# Designing a minibinder against an Allobaculum protein

The target is a gamma-glutamylcyclotransferase family protein from Allobaculum, or possibly one domain of it.

Target sequence: MKYYAAYGSNLHLEQMKERCPNAIPIGTARLADWKLVFKGDKGEFYLSIVPKQGAFADAGIWQVDAQDEAALDEYEEYPALYKKFTLDLPVSFFDGHRESLPVFLYAIPLGFADGRPEEEYVQICEAGCHDFSLDPAPLFAALERVPAQTGQKS

The site combines strand residues, including W34, P51, K83 and F85, with loop residues such as Q53, P79, P109 and L110. An 89-residue helical binder meets it mainly through its third helix.

Starting binder: MKLTEKQIDELIKALEKLFKKKKDVKQSDIDDIAIQFFSNNKDIDEDDYAMIKYIAWMFMLDYQDGLSSLEEALDKLRKILKKEFEEDQ

The two are predicted to dock like this:
């Protein structure tokens, strides 16, 4: 059993239930000094994070088992697209309990390009923010930093 | 704000030595390398230090899963460090 921090489309409860049937949403955590960015290649761009003093993002925290982690690795195309690492985050549990927990996260490496995601992907991420009662402002700030483009693939 | 070629070489050599010495490198092992690197290079600010550590995590931990040779992983790491921290930037 491990804790997984989602900051993108895996915040969306409906999608996550399909991907990881044993996963349990347990709370939220602030990613202080991290900034949301859009990374990808071949016209397909998705959320990632990078360190940035003074910035923040918010994550929904999932309790996951080994089967759930294997499913996440496949969905994220780990390790070819997303890489995986661990942070200690101050988790605010839905029951009001607060505790610093080791969580794992996925991120697209800096070697990938910046670009604008598909509108449907953004809508899923925004729905996920609402599912976890998180402010989507960091999501839209990241979107503002990439110019609108026509003809994006996928 | 910027990394010199010598500083990049210092970090690359330290990581290479770690991965040649230890079969099961953990994230904390890379953190220790980054701490020593930062201690030796006090002109690097906290934002740049955090980014350098992050880049090292991203490019080195996957090497031990057989996705690349050590030489390939170190070459990718060098290229991204140069791109992000060019002296003339």
């Amino acid at each position: 059993m491990k804790y997984y921090a989602a900051y993108g489309s895996n915040l969306h409860l409906e999608q996550m239930k399909e991907r990881c049937p044993n996963a349990i949403p347990i709370g939220t955590a602030r990613l202080a000094d991290w900034k949301l960015v859009f990374k990808g290649d071949k016209g397909e761009f998705y959320l990632s994070i990078v360190p940035k003093q003074g910035a923040f993002a918010d994550a929904g925290i999932w309790q996951v088992d080994a089967q759930d982690e294997a499913a996440l690795d496949e969905y994220e195309e780990y390790p070819a697209l997303y890489k995986k690492f661990t942070l200690d985050l101050p988790v605010s549990f839905f029951d009001g309990h607060r505790e610093s927990l080791p969580v794992f996260l996925y991120a697209i490496p800096l070697g990938f390009a910046d670009g604008r995601p598909e509108e449907e992907y953004v809508q899923i991420c925004e729905a996920g923010c609402h599912d976890f009662s998180l402010d989507p402002a960091p999501l839209f700030a990241a979107l503002e930093r990439v110019p609108a483009q026509t003809g994006q693939k996928s | 704000m910027k990394l010199t070629e010598k500083q990049i070489d210092e970090l690359i050599k330290a990581l290479e030595k770690l991965f040649k010495k230890k079969k099961d490198v953990k994230q904390s092992d890379i953190d220790d390398i980054a701490i020593q690197f930062f201690s030796n290079n006090k002109d690097i600010d906290e934002d740049d230090y955090a980014m350098i550590k992050y880049i090292a995590w991203m490019f080195m931990l996957d090497y031990q899963d057989g996705l690349s040779s050590l030489e390939e992983a170190l070459d990718k790491l060098r290229k991204i460090l140069k791109k992000e921290f060019e002296e003339d930037q």

All structures and binding changes here come from computation, with no experimental confirmation. Each mutant is made from and compared with the parent sequence, the best design so far. Replacements are always in the binder.

## The third helix

Problem: What does A50→K do?

Solution: It is predicted to destabilize the complex. A50 rests against target P51, whereas lysine finds no lasting partner and the binder sits differently. A long, charged side chain may fit poorly here.

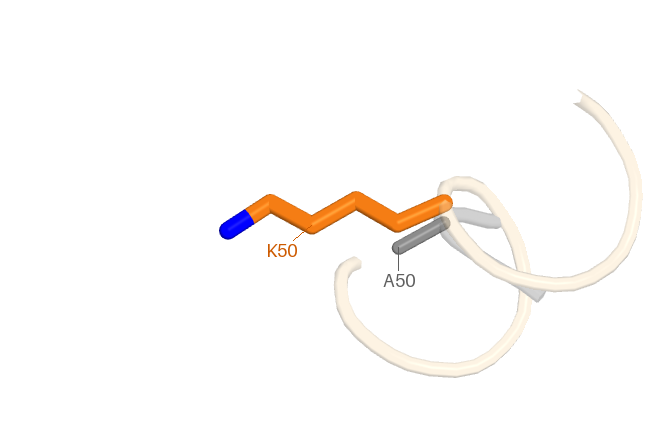
A50→K, with the old binder overlaid on the new pose and no target residue near enough to draw; close-ups show old side chains gray, new ones orange and target residues blue. Throughout, dashed lines are the polar contacts of just the one model drawn; the discussion ignores those that don't recur across predictions.

Problem: How does L61→Q fare?

Solution: The replacement is predicted to be beneficial and enters the parent sequence. Leucine only grazes target K84. Glutamine lies against target K83 and hydrogen-bonds to the K84 backbone, suggesting that its amide satisfies an exposed strand edge.

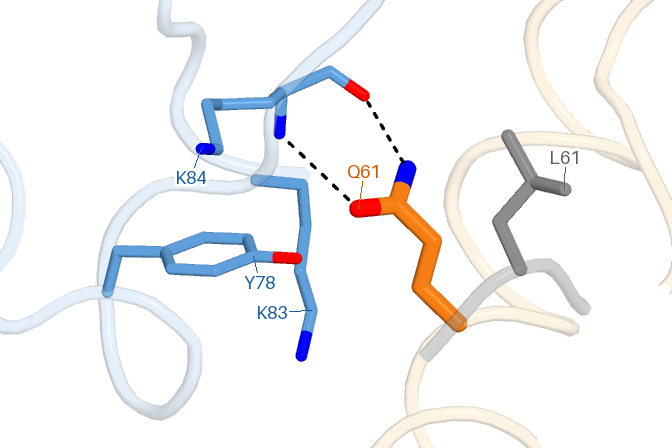
L61→Q beside target Y78, K83 and K84.

Problem: What follows from A56→L/M58→L?

Solution: The pair is predicted to stabilize the complex, and both are kept. Position 58 retains target K83 and exchanges A107 for F85, while binder W57 gains target W34 and L87. Position 56 has no steady target contact either way. Improved nonpolar packing is plausible, but neither replacement can be credited alone.

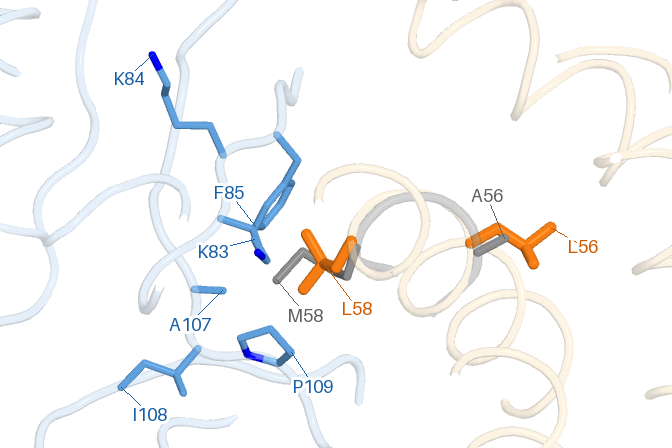
A56→L/M58→L with target K83, F85, A107 and P109.

Problem: What is the effect of Y54→F/D65→A?

Solution: Together they are predicted to be beneficial, and both join the parent sequence. F54 gives up tyrosine's hydrogen bond to the target I49 backbone but still nestles among target W34, V50, P51, F85, A107 and L110. A65 loses a hydrogen bond to target Y78 and stays against P79. Shedding polar groups may make burial easier, though their separate effects are unknown.

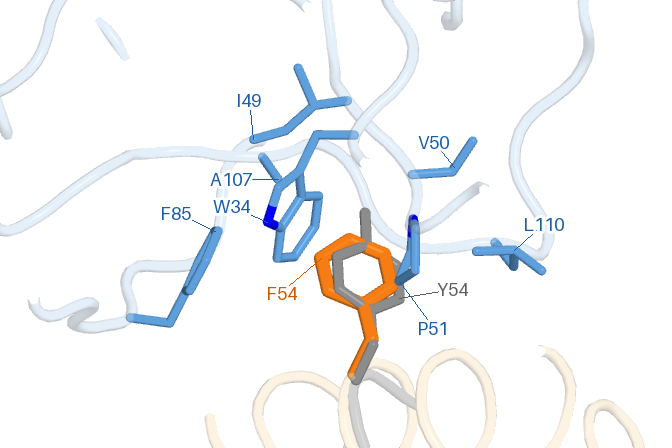
Y54→F among target W34, V50, P51, F85, A107 and L110.

## The Q53 side and the first helix

Problem: Does D48→A, in the third helix, matter?

Solution: It is predicted to be neutral and is not kept. Neither side chain engages the target consistently, so the charge appears dispensable.

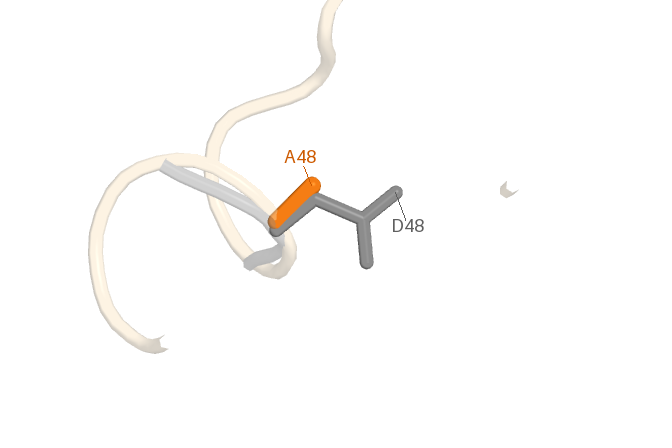
D48→A, with no target residue near enough to draw.

Problem: What happens with F19→H/D47→F?

Solution: This mutant is predicted to be deleterious. F47 lies against target D33 and Q53 but lacks aspartate's hydrogen bond to the Q53 backbone, and binder W57 loses target W34 and L87. Position 19, in the first helix, has no steady target contact, so any effect there is presumably indirect, perhaps through the fold.

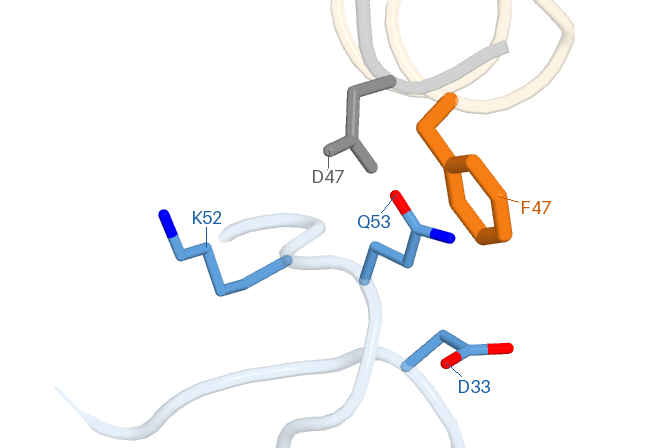
D47→F beside target D33, K52 and Q53.

Problem: How does D47→F/W57→F compare?

Solution: It is predicted to destabilize the complex severely. No reliable pose emerges, so the new contacts are unknown. In the parent sequence, W57 spans target W34, F85 and L87, which a smaller ring may fail to cover.

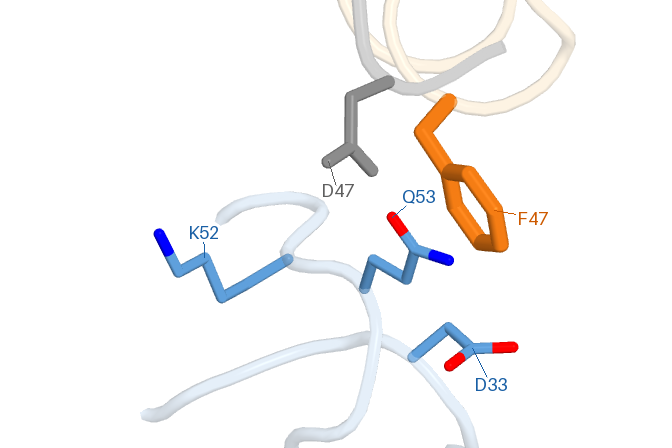
D47→F with target D33, K52 and Q53.

Problem: What comes of reversing a first-helix charge with K21→E?

Solution: The prediction is essentially no change, and K21 stays. Neither residue holds a contact with the target.

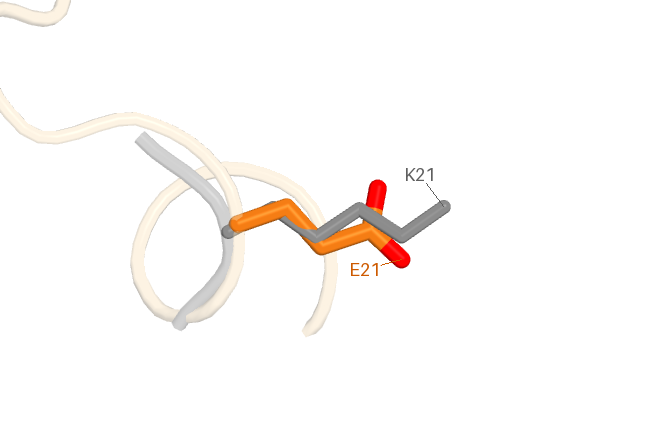
K21→E, with no target residue near enough to draw.

Problem: And D47→F/A50→M?

Solution: The combination is predicted to be neutral and is set aside. F47 again meets target D33 and Q53. M50 merely brushes target D33, W34 and P51, so its extra length appears to add little useful packing.

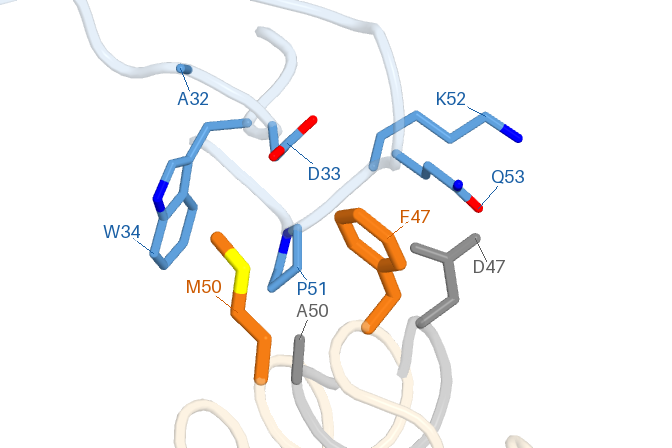
D47→F/A50→M near target D33, W34, P51 and Q53.

## Around target P79 and L110

Problem: What does L67→M do in the loop after the third helix?

Solution: It is predicted to be strongly deleterious. Leucine leans on target P79, and methionine loses that contact. Binder L58 also loses target F85, and binder F59 loses P109 and L110. The branched leucine may brace this end of the interface better than a flexible chain can.

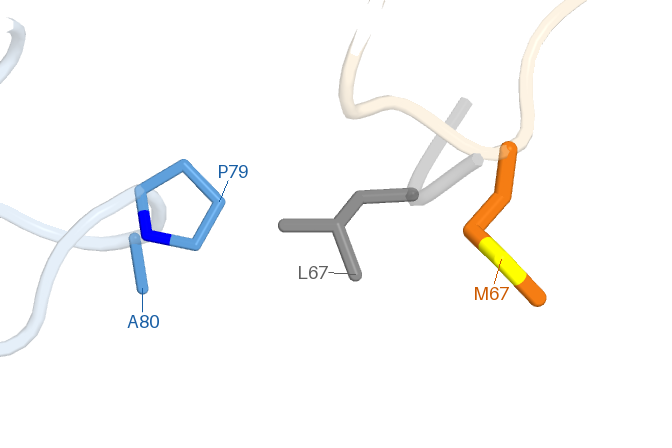
L67→M near target P79 and A80.

Problem: How does I80→T/E84→Y, in the fourth helix, fare?

Solution: The pair is predicted to destabilize the complex. Y84 keeps glutamate's contact with target L110 and adds hydrogen bonds to target K39 and the L110 backbone. However, T80 hardly reaches L110, which isoleucine covers, and binder L58 and F59 lose contacts. The new bonds apparently cannot offset the lost packing.

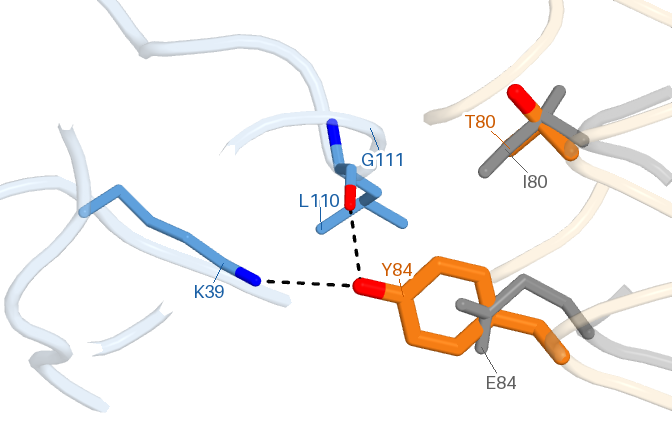
I80→T/E84→Y with target K39, L110 and G111.

Problem: What results from L58→E?

Solution: A large destabilization is predicted. Leucine contacts target K83, F85 and P109. Glutamate keeps only P109 and hydrogen-bonds to the target L110 backbone, while binder F59 pulls away from both. Burying a charge in this largely nonpolar patch probably costs more than the bond returns.

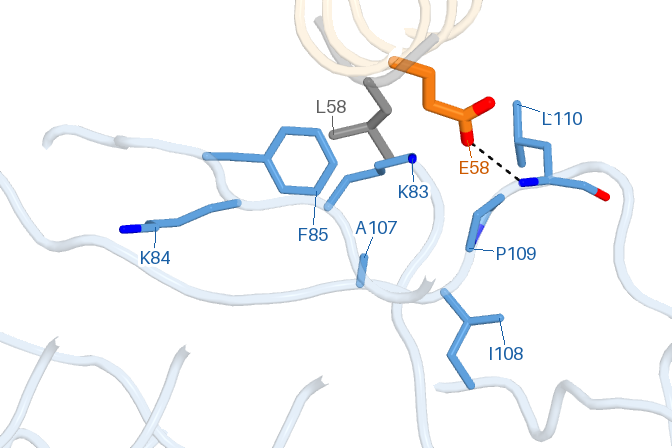
L58→E among target K83, F85, P109 and L110.

## Binder positions 47, 54 and 58

Problem: What does D47→F do alone?

Solution: It is predicted to be neutral, and D47 stays. Phenylalanine still touches target Q53, and the lost backbone hydrogen bond seems to matter little. This points to F19→H and W57→F as the likely liabilities in the earlier pairs.

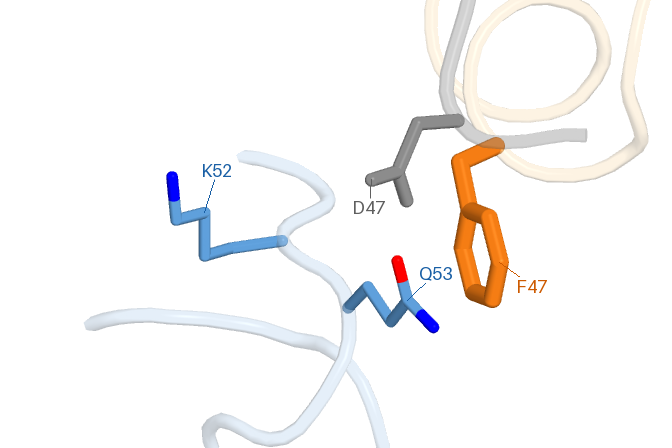
D47→F beside target K52 and Q53.

Problem: What is the outcome of F54→L/L58→E?

Solution: The mutant is predicted to be highly deleterious. L54 keeps target P51, F85 and L110 but loses W34, V50 and A107. E58 again trades target F85 for a hydrogen bond to the L110 backbone. Because L58→E alone is so costly, the contribution of F54→L remains uncertain.

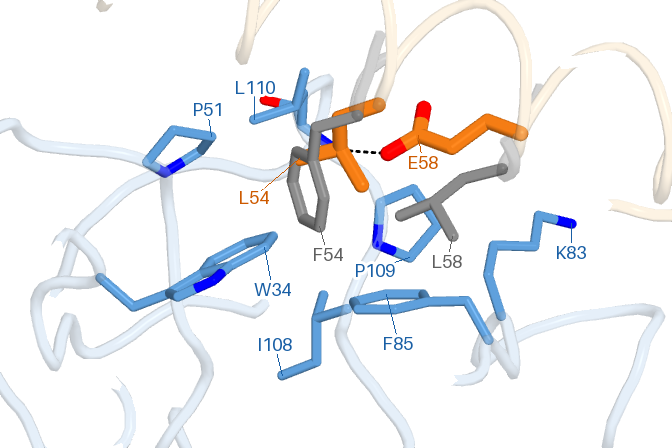
F54→L/L58→E with target W34, P51, K83, F85, P109 and L110.

Problem: What about D47→F/F54→V?

Solution: It is predicted to destabilize the complex greatly, leaving no trustworthy pose. Since D47→F alone is neutral, F54→V is the likely cause. Valine is probably too small to fill the space bounded by target W34, P51 and F85.

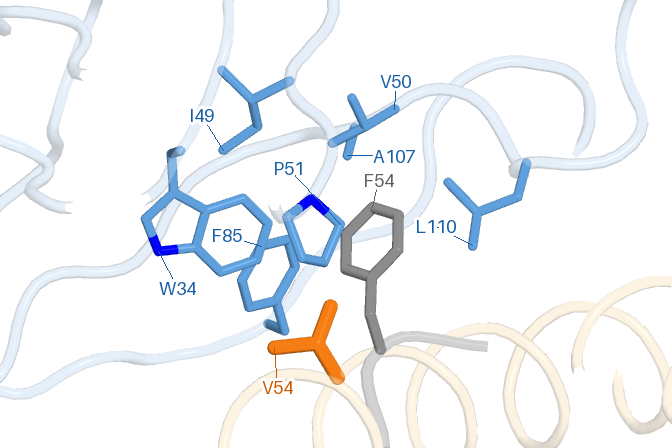
F54→V among target W34, V50, P51, F85, A107 and L110.

Problem: How does F54→Y/L58→Q perform?

Solution: These replacements are predicted to be deleterious. Y54 recovers its hydrogen bond to the target I49 backbone but loses A107. Q58, like glutamate, bonds to the target L110 backbone and loses F85. Even an uncharged polar residue may suit position 58 poorly, although the returning tyrosine could share the cost.

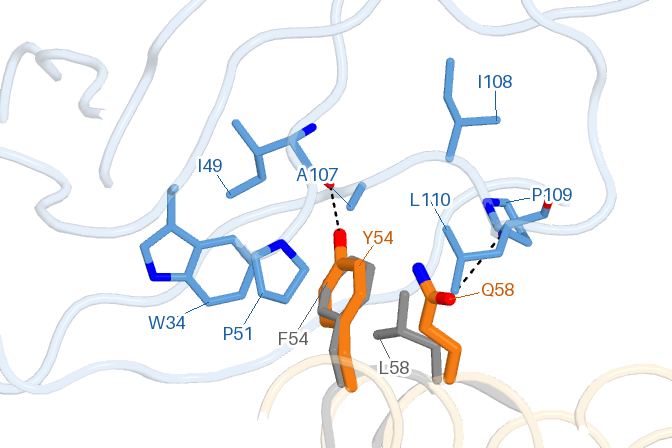
F54→Y/L58→Q with target W34, I49, P51, P109 and L110.

## What the target wants

The best design carries Y54→F/A56→L/M58→L/L61→Q/D65→A. It is predicted to form a far more stable complex than the starting binder, with a confidently modelled interface.

Final binder: MKLTEKQIDELIKALEKLFKKKKDVKQSDIDDIAIQFFSNNKDIDEDDYAMIKFILWLFMQDYQAGLSSLEEALDKLRKILKKEFEEDQ

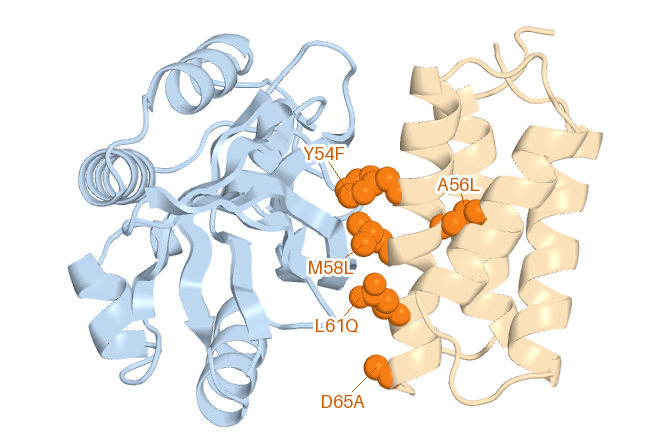
The final complex, with the target pale blue, the binder pale orange and side chains that differ from the start as orange spheres.

The predictions favor a nonpolar center on the binder's third helix: an aromatic ring at 54 between target W34, P51 and F85, tryptophan at 57 reaching target L87, and leucine at 58 against target F85 and P109. Binder M51, F59 and I80 cover target L110, though none is varied alone.

At the edges, they favor glutamine at 61 for the target K84 backbone and leucine at 67 for target P79. Binder D62 retains its salt bridge to target K83, and alanine suffices at 50 and 65. Positions 21, 47 and 48 tolerate the replacements tried.

The predictions argue against lysine at 50, methionine at 67 and glutamate at 58. Less directly, they discourage glutamine at 58, smaller residues at 54, 57 or 80, and histidine at 19. Above all, they disfavor giving up central nonpolar packing for extra hydrogen bonds.